# A helical minibinder on a PadR family regulator

The surface this binder covers is mostly helical, a stretch of aliphatic and aromatic side chains interspersed with charged ones. It belongs to a PadR family transcriptional regulator from a Candidatus Bathyarchaeota archaeon.

Target: MAPNAKETLLEIERRFINSFLDILILLTLYSQGGELGGYDIIKHLQADYGFLVSPGTVYSCLYYMERDGLLRGAQHGKKRVYFLTEEGTKTARIILEARDKFINFISMTLHKSCNVNLLSPQLSIPFSSRESLPDA

Starting binder, with 71 residues and two helices: QFLFLNSKWFRRFRRRFRKVFKDIIKALEAARLDRPDRPDDDDDDDDDEERRYQRAQALLRRLLEKLFRRR

Co-folded model of the target and the binder:
Amino acid sequence: MAPNAKETLLEIERRFINSFLDILILLTLYSQGGELGGYDIIKHLQADYGFLVSPGTVYSCLYYMERDGLLRGAQHGKKRVYFLTEEGTKTARIILEARDKFINFISMTLHKSCNVNLLSPQLSIPFSSRESLPDA
Amino acid sequence: QFLFLNSKWFRRFRRRFRKVFKDIIKALEAARLDRPDRPDDDDDDDDDEERRYQRAQALLRRLLEKLFRRR
Repeated sequence: MAPNAKETLLEIERRFINSFLDILILLTLYSQGGELGGYDIIKHLQADYGFLVSPGTVYSCLYYMERDGLLRGAQHGKKRVYFLTEEGTKTARIILEARDKFINFISMTLHKSCNVNLLSPQLSIPFSSRESLPDA
Repeated sequence: QFLFLNSKWFRRFRRRFRKVFKDIIKALEAARLDRPDRPDDDDDDDDDEERRYQRAQALLRRLLEKLFRRR
């Protein structure tokens, strides 16, 4: 494989992981329960994703997640710790409950024509709840 | 299940996922354009698009498995 292709794939993976960093932080805090410092969050993420996860990006993401009300930071001695709010906990629970469905859906429907269905796949699935939608 | 389909999270995820997929396709195109020694094949342009889609799908599946791996 050419060096440019390897660098391109690595860049794509890095962009993907960082595009969903908020999900990863939510799930890390949810699974660990209680409070984690920023360094501990970074260590957990880097155990799975290595250098693809940069500390600066994690701290930026924590900042925006706090403004969005998903988590809260608090000073705990010399370091700042983070924990999920009620909204953050609900969001993490929804993601975990939907995880297997979502993986199966993506894995089965990633095809040239299914790429269009990914934009509105639930609307094209025959299900009685379709008639209760507020297209209404 | 109905709650999942209407969740704010799912709508945001779908938008980001579509954008990432489009970016993957563009990056694979750029990698092809960085290879000027490509043969002057005059009959394979549609086949290249299909291969590019298949590679993007495979990459995205692996990334999703990394994103949702069990802990």

Nothing here is measured: the structures are predicted, and each outcome comes from comparing modelled interfaces. Every mutant is built on the best design so far, the working design, and judged against it. Mutated positions always belong to the binder.

## The two helices and the N-terminal loop

The starting design has no reliable placement on the target, so its residues have no assignable contacts. We begin with W to M at position 9 in helix 1 and F to E at position 68 in helix 2. Predicted binding is reduced. The placement stays uncertain, leaving no contacts to explain why.

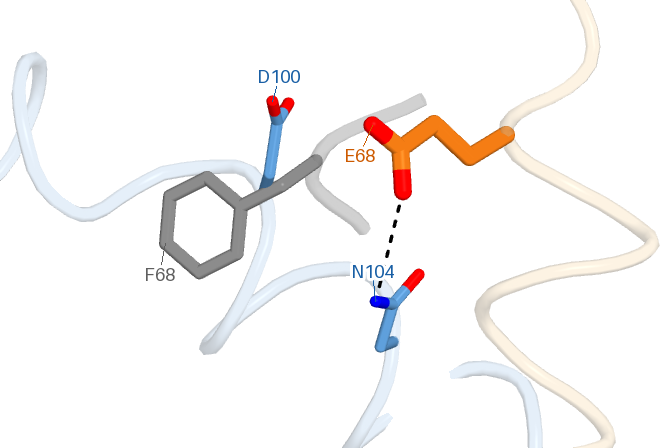
F to E at position 68 near target D100 and N104, with the old binder laid onto the new pose (old side chain gray, new one orange, target residues blue). Each close-up shows one of several predicted models, with close polar atoms joined by dashes; the discussion ignores those that don't recur across predictions.

Again from the start, A to F at position 31 and L to Y at position 64 put an aromatic ring on each helix. The modelled interaction gets weaker, and there is still no dependable pose to interpret.

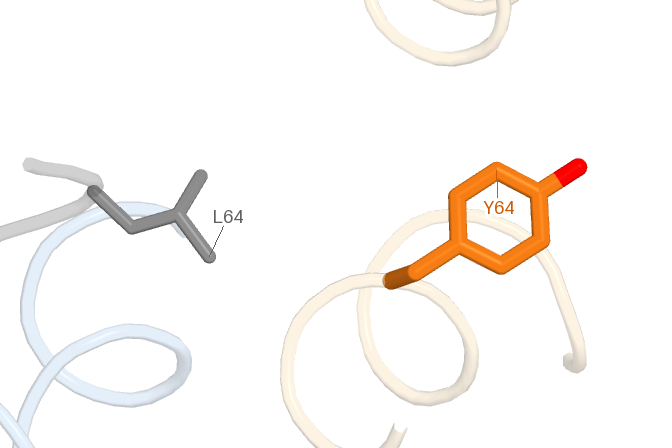
L to Y at position 64, with the old binder laid onto the new pose and no target residue close enough to draw.

N to Y at position 6 alters the N-terminal loop. Predicted binding is essentially unchanged. The tyrosine finds no consistent partner, and the starting design stays in place.

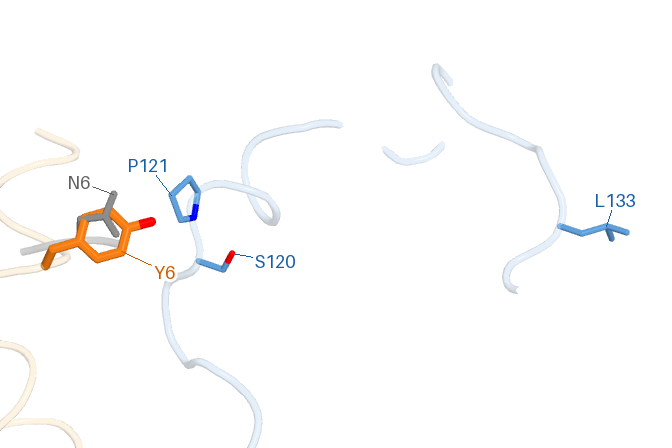
N to Y at position 6, with target S120, P121 and L133.

R to D at position 14 reverses a charge in helix 1, while L to P at position 60 puts proline in helix 2. The pair is predicted to impair binding. Proline disrupts helical hydrogen bonding, but without a credible pose that explanation is a guess.

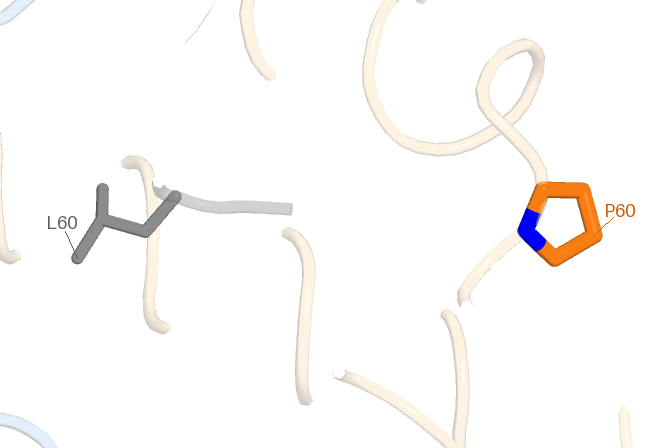
L to P at position 60, with the old binder laid onto the new pose and no target residue near enough to show.

F to L at position 17, in helix 1, comes with D to E at position 46, in helix 2. Predicted binding is greatly improved, and this becomes the working design. The binder now has a defined pose, with its L17 against target F20 and I106, while its E46 makes no lasting contact. The smaller leucine may fit this hydrophobic spot better than a ring, though neither mutation is tested alone.

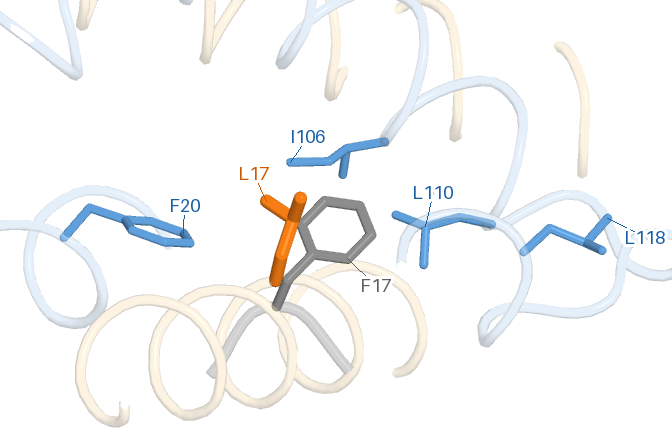
F to L at position 17, with target F20, I106, L110 and L118.

## The margins of the interface

R to V at position 18 and K to R at position 22 replace helix 1 residues that have no regular contact with the target. Predicted binding stays about level, and neither is kept. The valine grazes target F105 and L119, and the arginine remains free. As the pose shifts, binder R14 and L17 reach target F105 but binder F68 loses a backbone hydrogen bond to target R99, so gains and losses may cancel.

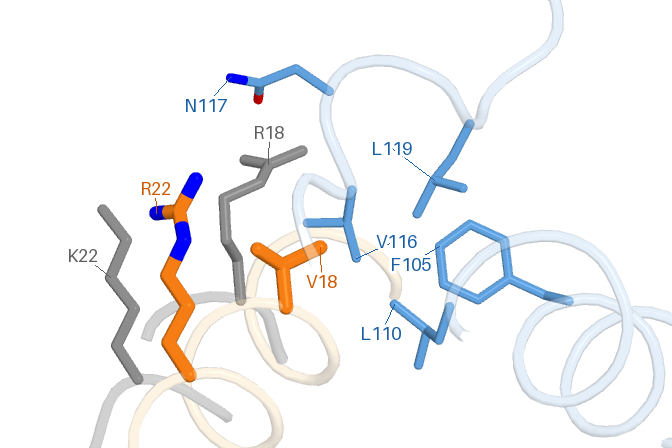
R to V at position 18 and K to R at position 22, with target F105, L110, V116 and L119.

K to R at position 22 returns alongside Q to T at position 57, where the helix 2 glutamine brushes target S107, L110 and H111. This mutant is less likely to bind, by the model. Threonine brushes the same residues, but the binder moves and its K66 loses hold of target D48. Threonine's poor fit to helices could contribute; the local contacts explain little.

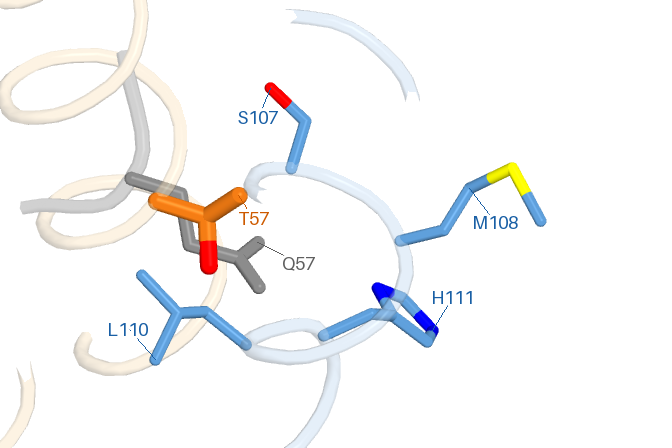
Q to T at position 57, with target S107, L110 and H111.

## The target's first helix and the adjoining hydrophobic face

R to Y at position 16 and D to S at position 23 remove two charges from helix 1. The arginine forms a salt bridge with target D22, hydrogen bonds to the S19 backbone and lies against F20; the aspartate pairs with target R15. Predicted binding is sharply reduced, and the pose becomes uncertain. The two complementary charge pairs probably help hold the helix in register.

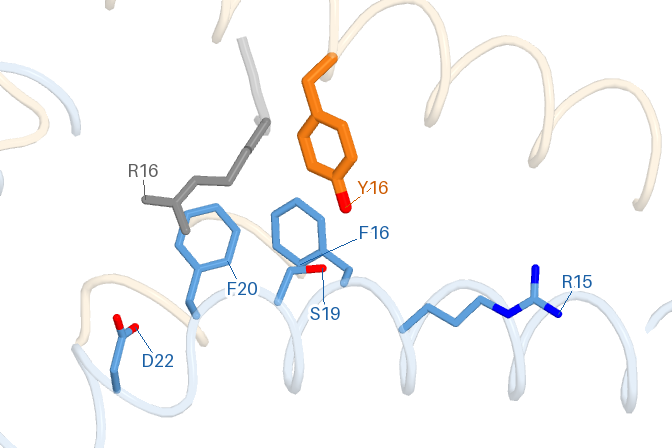
R to Y at position 16, with target R15, F16, S19, F20 and D22.

R to I at position 16 replaces the same arginine, together with F to A at position 68, whose ring rests on target I95 and R99. The modelled interaction gets much weaker, and no reliable pose survives. Isoleucine cannot form a salt bridge and alanine cannot fill a ring's space, so either could be responsible.

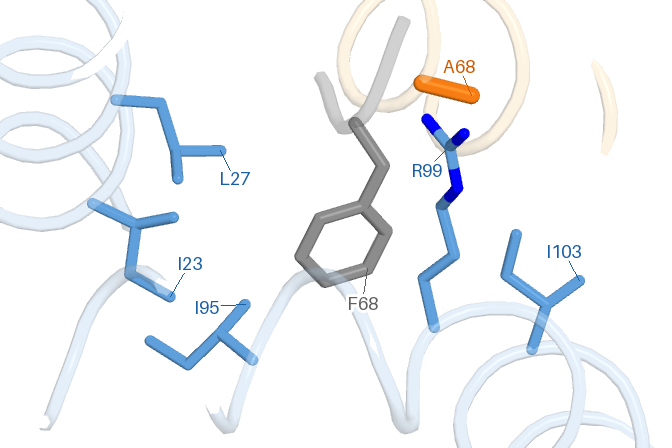
F to A at position 68, laid onto the earlier design's pose, with target I23, L27, I95, R99 and I103.

E to M at position 65 changes a helix 2 residue lying against target I103. Predicted binding is reduced. Although more hydrophobic, methionine makes only glancing contact with that isoleucine, and the binder shifts. A nonpolar neighbour apparently does not guarantee that a nonpolar replacement will fit.

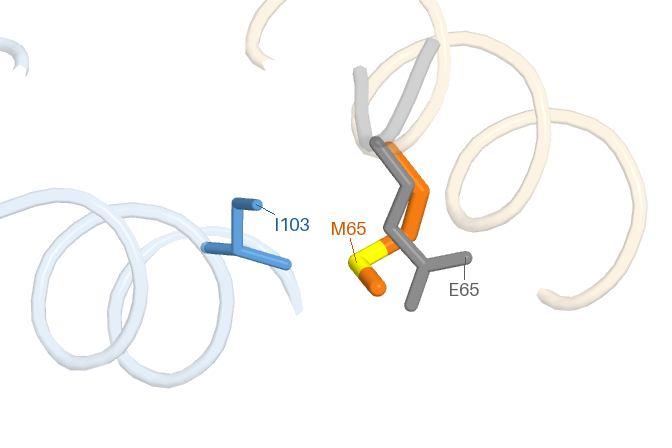
E to M at position 65, with target I103.

R to Q at position 16, the partner of target D22, is combined with L to V at position 67, where leucine nestles among target F16, F20, I23 and L24. The model makes this mutant less likely to bind. Glutamine keeps only the contact with target F20, and valine only that with F16. Lost charge and shorter reach are both plausible causes.

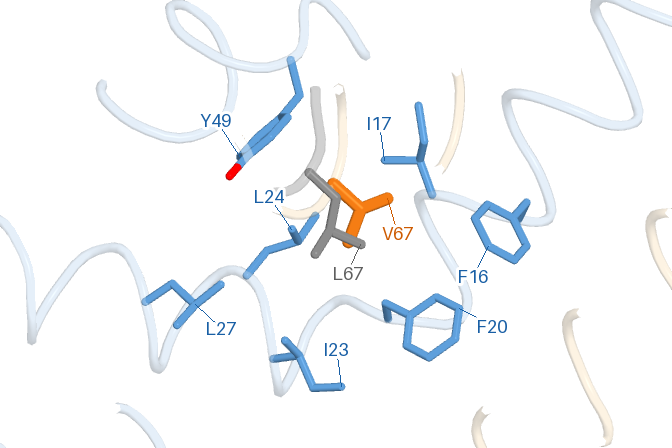
L to V at position 67, with target F16, F20, I23 and L24.

F to Y at position 21 and L to K at position 60 alter residues that sit on target L110 and F16, respectively. They are predicted to impair binding severely, and the placement is no longer trustworthy. Burying a lysine charge would be costly, although the added hydroxyl may also matter.

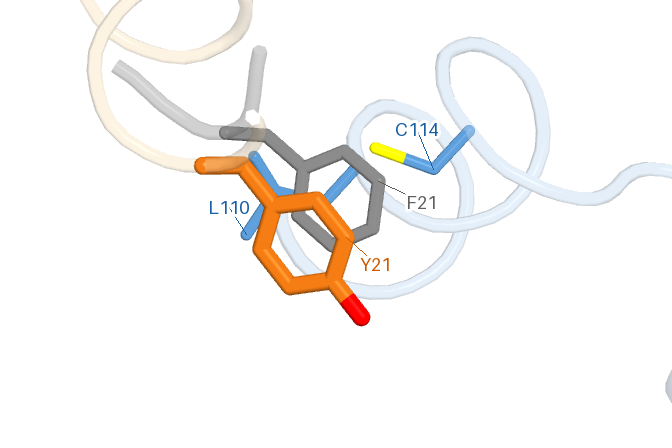
F to Y at position 21, with target L110 and C114.

F to M at position 21, on target L110, is paired with L to V at position 64, on target F16. The modelled interaction weakens. Methionine keeps its partner, while valine meets target I106 instead, and binder E65 and F10 lose contacts as the pose moves. The smaller side chains may fill the interface less well.

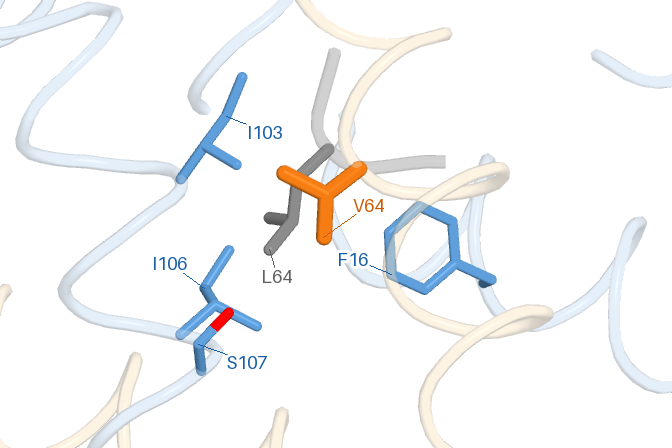
L to V at position 64, with target F16, I103, I106 and S107.

A to G at position 31 changes a residue that just reaches target T8, and L to T at position 67 revisits the leucine in the hydrophobic cluster. Predicted binding is reduced. Glycine makes no stable contact. Threonine keeps target F16 and L24 and gains a backbone hydrogen bond to Y49, but loses F20 and I23. Like valine, it seems too short here, though glycine could also loosen helix 1.

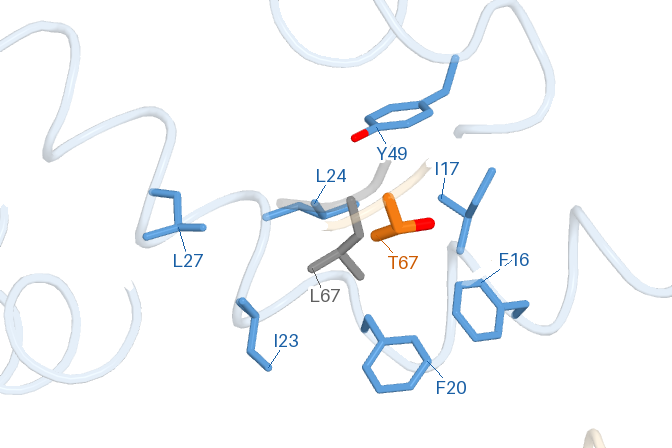
L to T at position 67, with target F16, F20, I23, L24 and Y49.

## Along the target's C-terminal helix

F to E at position 10 replaces a helix 1 ring that leans on target F102. By the model, this mutant is far more likely to bind, and it becomes the working design. The glutamate forms a salt bridge with target K101, and the pose shifts so that binder R14, L17 and R18 all meet target F105. Some helix 2 contacts go, including binder R71's salt bridge to target D48. The charge pair and the reseated helix probably outweigh those losses.

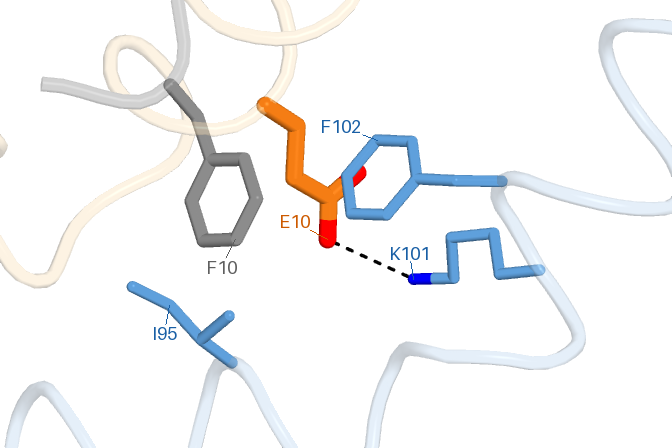
F to E at position 10, with target I95, K101 and F102.

Q to A at position 57 removes a glutamine that now hydrogen bonds to the backbone of target I106, S107 and L110. Predicted binding is reduced. Alanine only skims target I106 and H111. Glutamine's length and amide seem suited to this backbone, which fits the threonine result too.

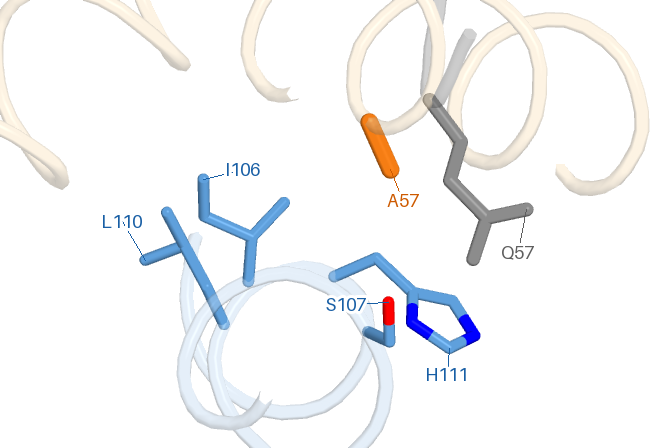
Q to A at position 57, with target I106, S107, L110 and H111.

R to I at position 14 and R to W at position 18 replace arginines lying on target F105, the first also touching F102. Predicted binding is about the same, so neither is carried forward. Isoleucine keeps both partners, and tryptophan reaches target L110, C114 and V116. The arginines' aliphatic stems may already supply adequate packing.

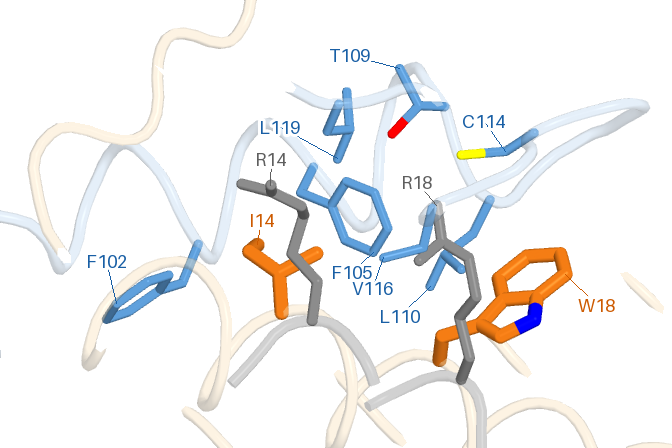
R to I at position 14 and R to W at position 18, with target F102, F105, L110, C114 and V116.

## The edge near target T8

A to N at position 31 changes a residue with no persistent contact in the working design. The modelled interaction holds steady, and the mutation is not retained. Asparagine hydrogen bonds to target T8, but at this edge the bond may simply replace one to water.

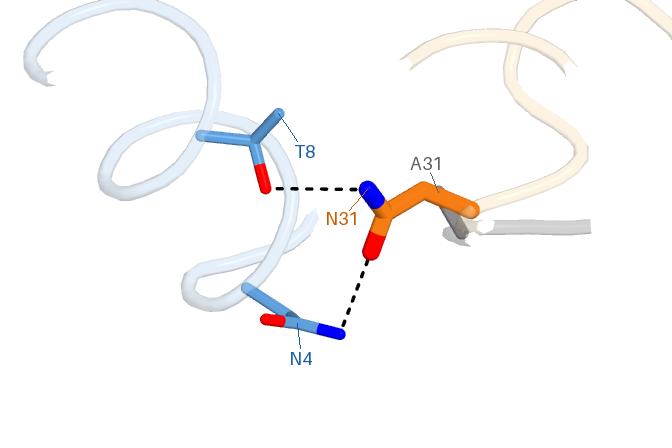
A to N at position 31, with target N4 and T8.

## What the target wants

The best design carries F to E at position 10, F to L at position 17 and D to E at position 46. Its predicted binding is greatly improved over the start, with a confidently modelled interface.

Final binder: QFLFLNSKWERRFRRRLRKVFKDIIKALEAARLDRPDRPDDDDDDEDDEERRYQRAQALLRRLLEKLFRRR

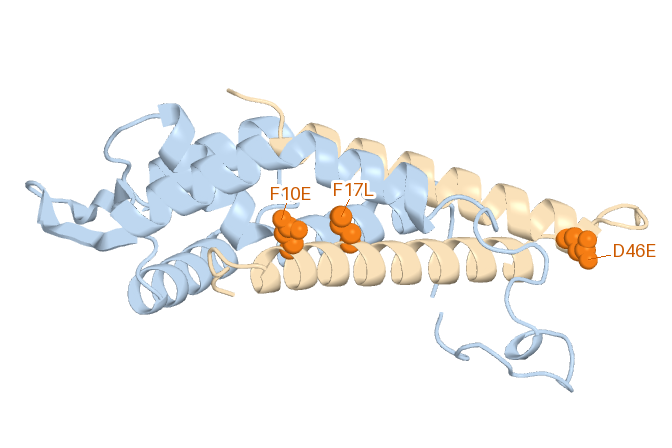
The final complex, with the target pale blue, the binder pale orange and side chains that differ from the start as orange spheres.

The predictions favor a well-filled hydrophobic centre. Binder W9, F13 and L17 gather around target F102, with F13 and L17 also on F20, and binder F21 covers target L110. From helix 2, binder L60, L64, L67 and F68 span target F16, F20, I23, I95, I103 and I106.

Around that centre, they favor matched polar groups: binder E10 for target K101, R16 for target D22, D23 for target R15, and Q57 for the target backbone near S107. Binder positions 14, 18 and 31 tolerate some substitutions without predicted gain.

The model argues against shortening the core leucines, putting charge or proline at position 60, or replacing R16 or Q57, though most of that evidence comes from paired mutations. Nor does extra hydrophobicity reliably help: methionine at position 65 weakens predicted binding, while giving up a ring for a charge at position 10 strengthens it.